Biochemist: A tyrosine sits in a target loop, beside the binding site's helices. What meets it?

Structural biologist: An 86-residue minibinder, facing a DUF4325 domain-containing protein from Gammaproteobacteria. Every structure and binding effect here is computed rather than measured.

Biochemist: The target sequence is: MIQFPDYYDDLYKLEVSAKGYLNEVMVQFLNGTTYPMYFIDITRLQQDFQSEIEYGNNFLAEPNMVVLSKVTPENITIAVDKLVSQGFFNELGAL

The starting binder is: MSLEELRKKRRKLAREFLKILLIEEPTEENKKRLRELVEELAKVAEELKEYFRKNGRPANGGSPRSEAAGPADYLGDAIQKVLESN

Co-folded model of the target and the binder:
């Protein structure tokens, strides 16, 4: 089950897609295991990576980071469903 | 102010800000309020940047830069278009 923030209404969806970033999504399975998800578009990723470089880092790495063409609830759902079917979450800590 | 209080304040201000951006023919009063909201959102963004500078990166992942960013940081063209409308 994908858990969006309670305040992810039509106005916030507009803000998120304009920003290209959403870090408040959880993927929860029937056994109670929950994976935090981090969604970002390529433009925002470039900006954030450049900021890391300017602060002296040579990398950007975040747990469960997924790069989308556009950060929308539709694209998040499509990506998560495919990642589940591909076994992505099984490799992150499944038995 | 706590991280959660700053985030809640940003969400409230951002909601009002976005409602004004969507007005088809904004009044001069709408434009005045938009300018005020841009300033308030910029202040909150600076407070969030300072929070992450002092307390480090978010524990649950994510970019401090993007965690601190508010709509005044990435909707500048839309803001200008509204302020220049007749």
């Amino acid at each position: 089950m994908i858990q969006f923030p309670d305040y992810y209404d039509d106005l916030y969806k507009l803000e998120v897609s304009a920003k290209g970033y959403l870090n408040e999504v959880m993927v929860q399975f029937l056994n109670g295991t929950t994976y935090p998800m981090y969604f970002i578009d390529i433009t925002r990723l470039q900006q954030d990576f450049q900021s890391e470089i300017e602060y002296g880092n040579n990398f950007l790495a975040e747990p469960n980071m997924v790069v989308l063409s556009k950060v929308t609830p539709e694209n998040i759902t499509i990506a998560v469903d495919k990642l589940v079917s591909q076994g992505f979450f099984n490799e992150l800590g499944a038995l | 102010m706590s991280l959660e209080e700053l985030r809640k304040k940003r969400r409230k201000l951002a909601r009002e800000f976005l409602k004004i951006l969507l007005i088809e023919e904004p009044t001069e009063e709408n434009k005045k309020r938009l300018r005020e909201l841009v300033e308030e959102l910029a202040k909150v963004a600076e407070e969030l940047k300072e929070y992450f500078r002092k307390n480090g990166r978010p524990a649950n992942g994510g970019s401090p830069r993007s965690e601190a960013a508010g709509p005044a940081d990435y909707l500048g063209d839309a803001i200008q278009k509204v302020l220049e409308s007749n």

We compare each round with the best design so far. What is your estimate for A69G+P71E?

Structural biologist: Predicted binding weakens greatly, with no reliable placement. Binder Ala69, in a loop, had a backbone hydrogen bond to target Lys19, while Pro71 grazed target Glu15. Added flexibility or charge repulsion could be responsible.

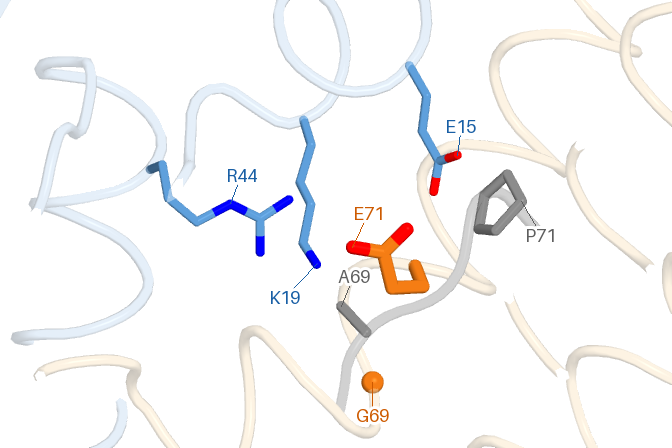
A69G+P71E on the earlier pose near Glu15 and Lys19, with old side chains gray, new ones orange and target residues blue. Here and below, any dashes link polar atoms that lie close in one sampled model; the text counts only contacts that most of the models share.

Biochemist: Does S66D hurt or help?

Structural biologist: It hurts predicted binding, leaving the pose uncertain. The serine, in helix 3, packed against target Tyr21 and hydrogen-bonded to Asp48, which would probably repel an aspartate.

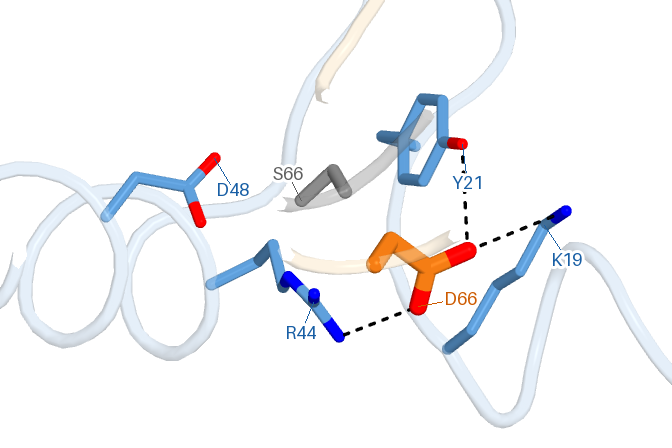
S66D near target Tyr21 and Asp48.

Biochemist: How does R15F compare?

Structural biologist: It is predicted to bind far more weakly, without a dependable pose. This helix 1 arginine paired with target Asp9 and lay against Leu11. Phenylalanine cannot supply that salt bridge.

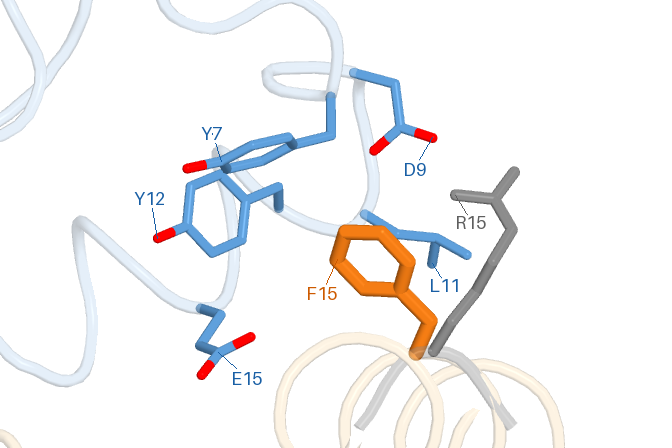
R15F on the earlier pose, near target Asp9 and Leu11.

Biochemist: Does P71I strengthen, weaken or preserve binding?

Structural biologist: Weakens, by this estimate, and placement becomes doubtful. The proline hardly touched target Glu15, so contacts explain little; its rigidity may support the binder's helix 4.

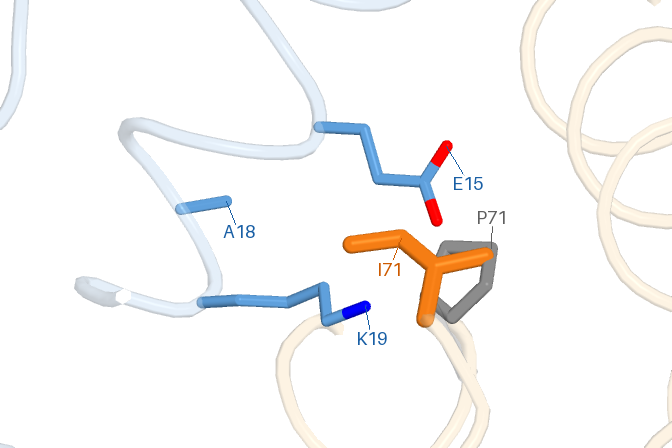
P71I near target Glu15, Ala18 and Lys19.

Biochemist: Is G62D+S63N a help or a hindrance?

Structural biologist: A large hindrance in the prediction, with no settled pose. These loop residues hydrogen-bonded to the target, Gly62 to Glu62 and Ser63 to Tyr21 and Asp48. Larger side chains may crowd the loop.

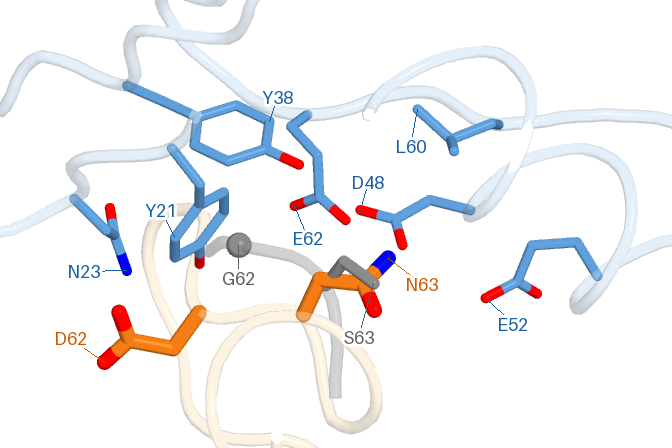
G62D+S63N on the earlier pose, near target Tyr21, Asp48 and Glu62.

Biochemist: Describe how E67D binds.

Structural biologist: More weakly, the model suggests, and it cannot be placed confidently. The helix 3 glutamate hydrogen-bonded to target Tyr21 and Asn23. Aspartate keeps the charge but may fall short.

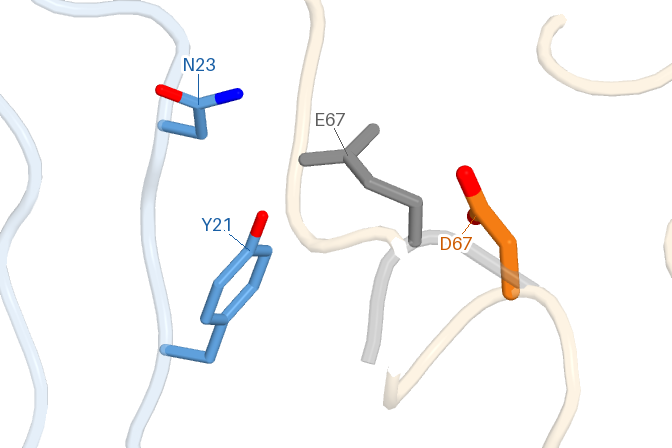
E67D on the earlier pose, near target Tyr21 and Asn23.

Biochemist: What do you expect from A14M?

Structural biologist: Much stronger predicted binding, so it is carried forward. Alanine in helix 1 only brushed target Glu15; methionine packs against both Glu15 and Tyr12, apparently filling spare room. Binder Arg10 also gains a hydrogen bond to that tyrosine and a salt bridge to that glutamate.

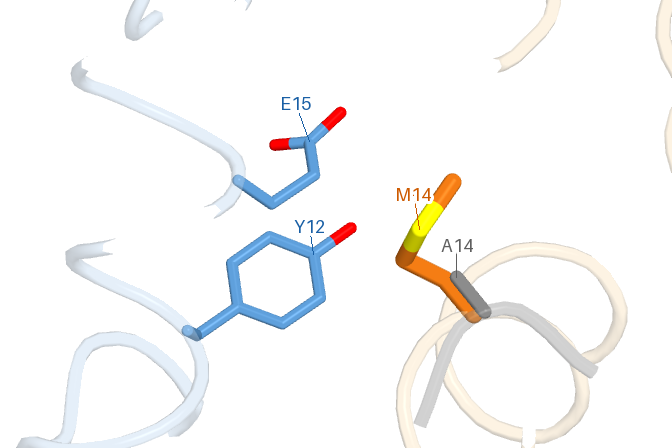
A14M near target Tyr12 and Glu15.

Biochemist: Does R10M+R65L help or hurt?

Structural biologist: It hurts predicted binding badly. Methionine loses Arg10's links to target Tyr12 and Glu15. In helix 3, leucine still touches target Ser51 but trades Tyr55 for Gln47. The lost polar bonds are plausible causes, though neither substitution is isolated.

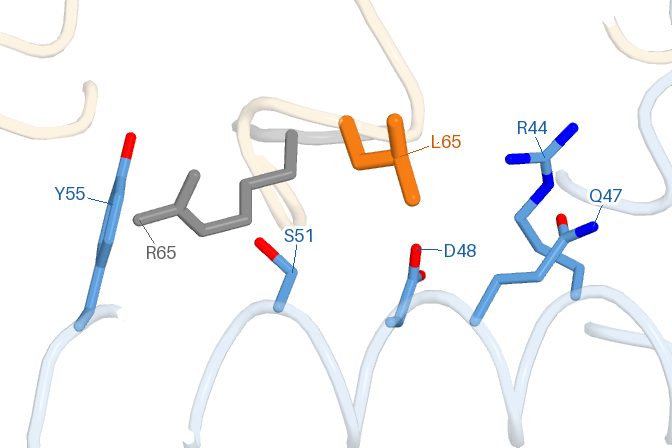
R65L near target Gln47, Ser51 and Tyr55.

Biochemist: How does N60Q fare?

Structural biologist: Its modelled binding is weaker. The loop asparagine rested on target Pro36, with a backbone hydrogen bond to Asn64. Glutamine loses that bond and scarcely reaches the proline, perhaps fitting poorly because it is longer.

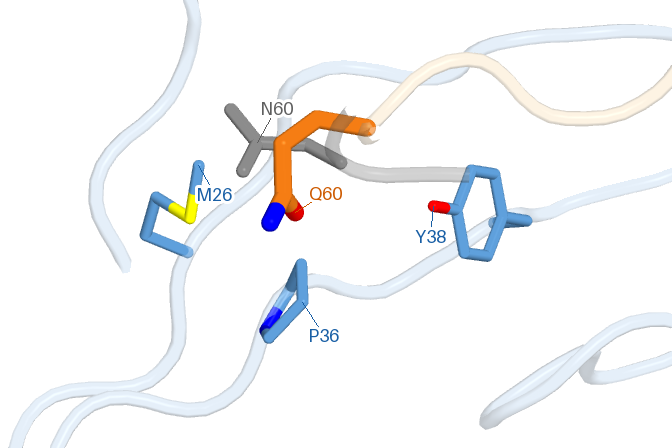
N60Q near target Pro36 and Tyr38.

Biochemist: What is your estimate for R15M?

Structural biologist: Binding weakens sharply by this estimate, with no trustworthy pose. Arginine bonded to target Asp9 and the Tyr7 backbone. Methionine, like phenylalanine, offers neither interaction, suggesting that hydrophobic bulk is insufficient here.

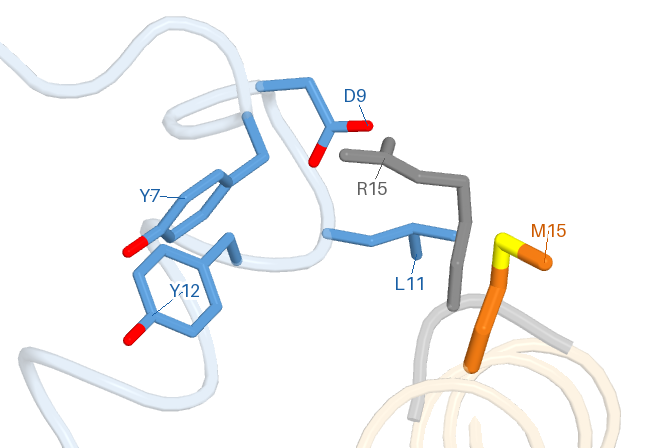
R15M near target Tyr7 and Asp9.

Biochemist: Does D73Y hurt or help?

Structural biologist: Neither, in the prediction, so it is not kept. The helix 4 aspartate's salt bridge to target Arg44 gives way to packing on Arg44 and Gln47, plus a hydrogen bond to the latter, seemingly an even trade.

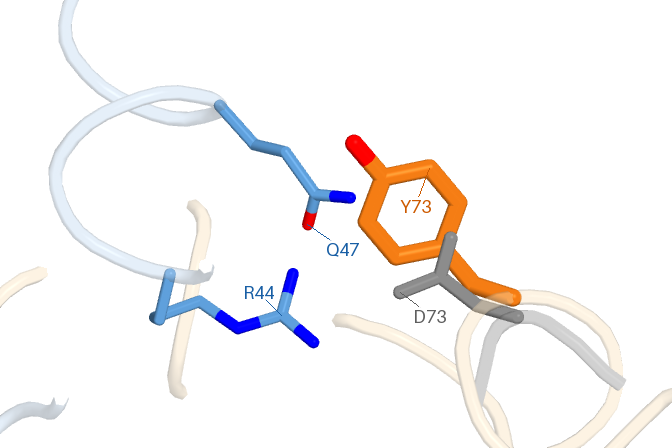
D73Y near target Arg44 and Gln47.

Biochemist: How does A69L compare?

Structural biologist: It is predicted to bind more tightly and joins the best design so far. Alanine was by now just skimming target Lys19 and Arg44. Leucine packs against both, probably using the hydrocarbon stems of these charged side chains.

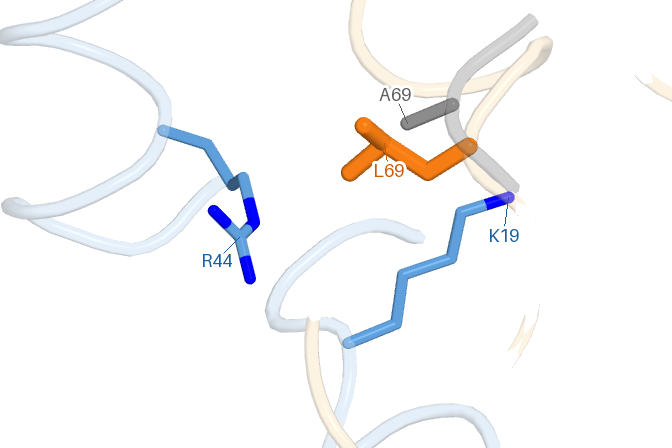
A69L near target Lys19 and Arg44.

Biochemist: Does R10Y+L18V strengthen, weaken or preserve binding?

Structural biologist: It weakens predicted binding greatly, leaving the arrangement unresolved. Tyrosine cannot replace Arg10's salt bridge to target Glu15. Valine may also underfill the space where the helix 1 leucine met target Leu11, Tyr12 and Glu15.

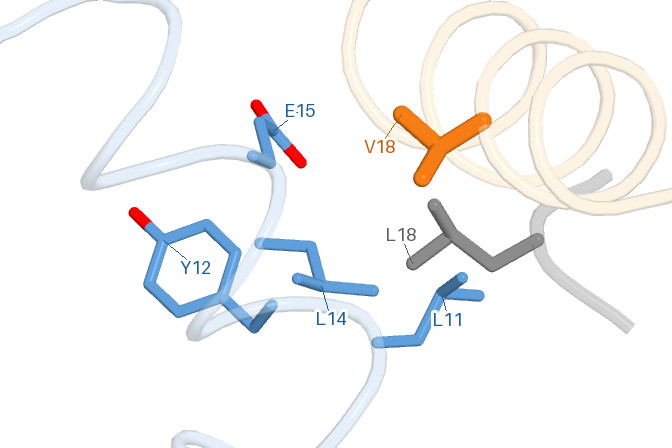
L18V near target Leu11, Tyr12 and Glu15.

Biochemist: Is L18D+S63N helpful or harmful?

Structural biologist: Very harmful to computed binding, and the binder shifts. Aspartate keeps contact with target Leu11 but brings negative charge near Glu15. Asparagine gives up target Tyr21 and Asp48 for backbone bonds to Tyr38 and Glu62. Either could contribute.

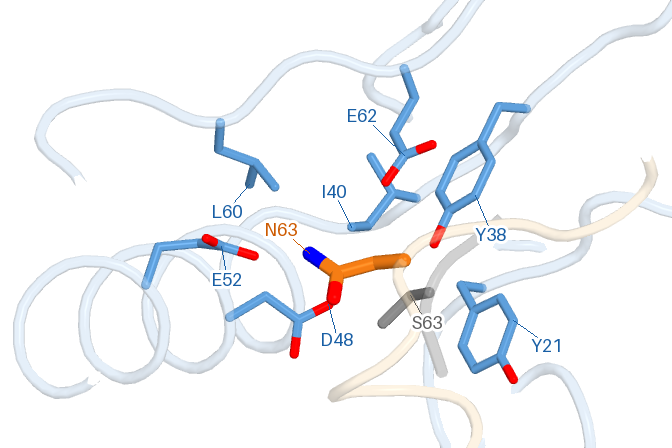
S63N near target Tyr21, Tyr38, Asp48 and Glu62.

Biochemist: Describe how L18M+Y74R binds.

Structural biologist: Far more weakly in the model, with a shifted pose. Methionine trades target Tyr12 for Leu14. The helix 4 tyrosine covered target Glu15, Ala18 and Lys19; arginine keeps only Ala18 while reaching Thr43 and Asp41. Its new salt bridge with Asp41 apparently cannot offset the pair's losses.

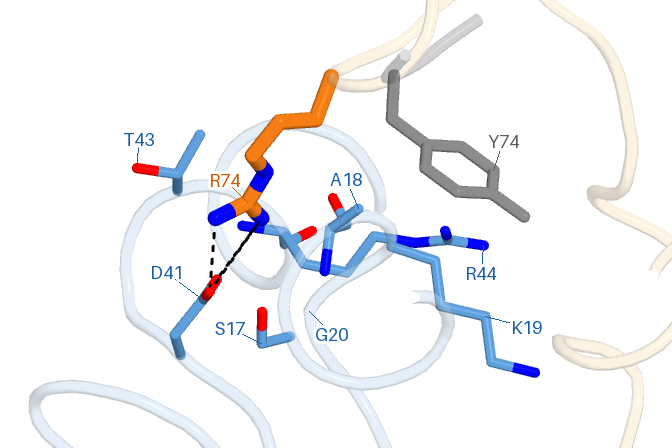
Y74R near target Ala18, Asp41 and Thr43.

Biochemist: What do you expect from E67Q?

Structural biologist: Much weaker predicted binding. Glutamate packed on target Tyr21, with a backbone bond to Lys19; glutamine merely grazes Tyr21 and Asn23. Given the aspartate result, both charge and length seem to matter.

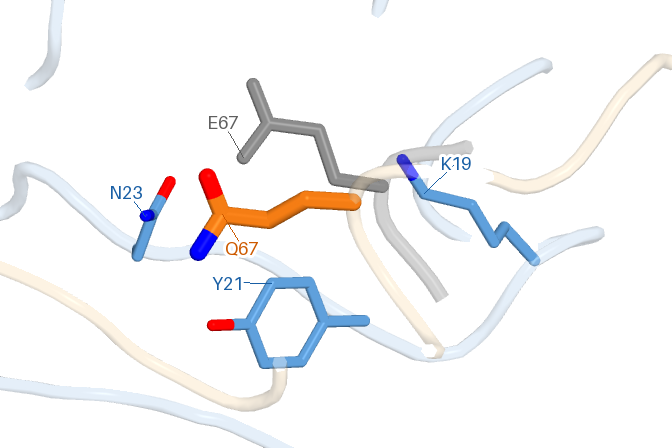
E67Q near target Lys19, Tyr21 and Asn23.

Biochemist: Does R57S+Y74D help or hurt?

Structural biologist: It hurts modelled binding severely, and no convincing pose emerges. Binder Arg57, in a loop, had only marginal contact with target Glu62. Replacing Tyr74's ring with an acid beside target Glu15 seems the likelier cause, though that is inference.

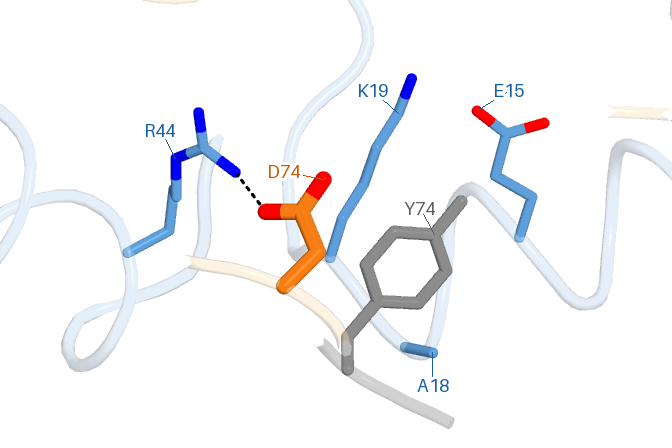
Y74D near target Glu15, Ala18 and Lys19.

Biochemist: How does E4Y+E67K fare?

Structural biologist: It is expected to bind far more weakly, and the binder moves. In helix 1, tyrosine removes a like-charge approach to target Glu24 but makes no lasting contact. Lysine pairs with target Asp48 yet sits near positive Arg44, and the backbone bond to Lys19 disappears. The charge reversal may be disruptive.

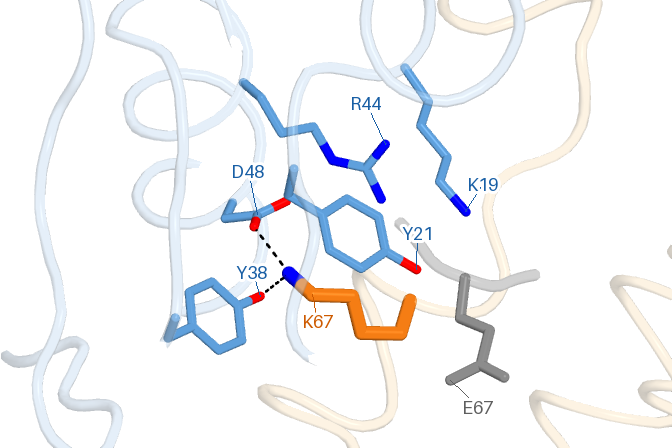
E67K near target Lys19, Arg44 and Asp48.

Biochemist: What is your estimate for D73E+L75F?

Structural biologist: Binding strengthens by this estimate, and both are kept. Residue 73 barely meets target Arg44 before or after. In the same helix, phenylalanine extends leucine's packing on target Ala18 to Glu15, while binder Leu69 loses contact with Lys19. The broader ring may help, but its effect is not isolated.

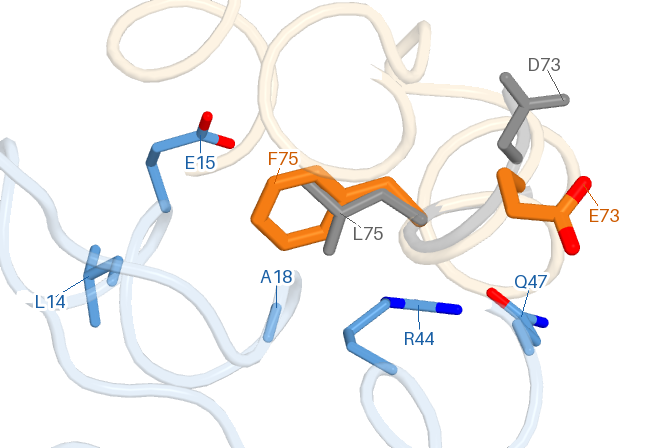
D73E+L75F near target Glu15, Ala18 and Arg44.

Biochemist: Which design is best overall?

Structural biologist: The one carrying A14M+A69L+D73E+L75F, with a confidently modelled interface and far stronger predicted binding than the start.

Its sequence is: MSLEELRKKRRKLMREFLKILLIEEPTEENKKRLRELVEELAKVAEELKEYFRKNGRPANGGSPRSEALGPAEYFGDAIQKVLESN

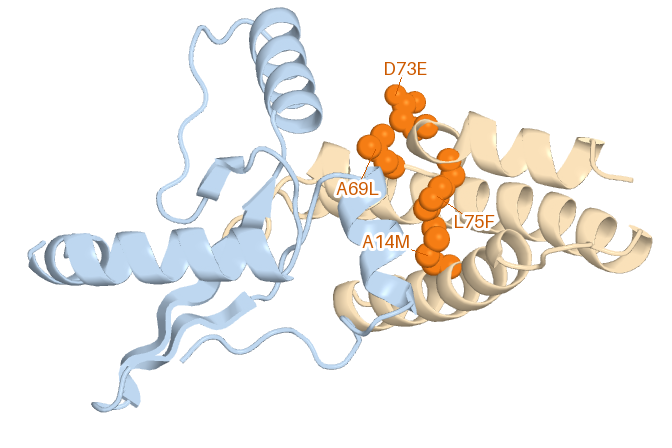
The final complex, with target pale blue, binder pale orange and side chains differing from the start as orange spheres.

Biochemist: What does this target want from a binder?

Structural biologist: The predictions favor hydrophobic coverage of the target helix running through Leu11, Tyr12, Glu15 and Ala18, supplied by binder Met14, Leu18, Tyr74 and Phe75, with Leu69 against target Arg44. Met14 and Leu69 have the clearest support, since each improves predicted binding as a single substitution.

They also favor polar partners around that packing: binder Arg15 for target Asp9, and probably Arg10 for target Glu15. Around target Tyr21, they prefer small serines at binder positions 63 and 66 and glutamate at 67, with Asn60 and Pro71 retained. Position 73 is more tolerant.

They argue against hydrophobic replacements for Arg15, an acid at binder position 66, and shortening or neutralizing Glu67. Paired substitutions also caution, less conclusively, against charges at binder positions 18 and 74.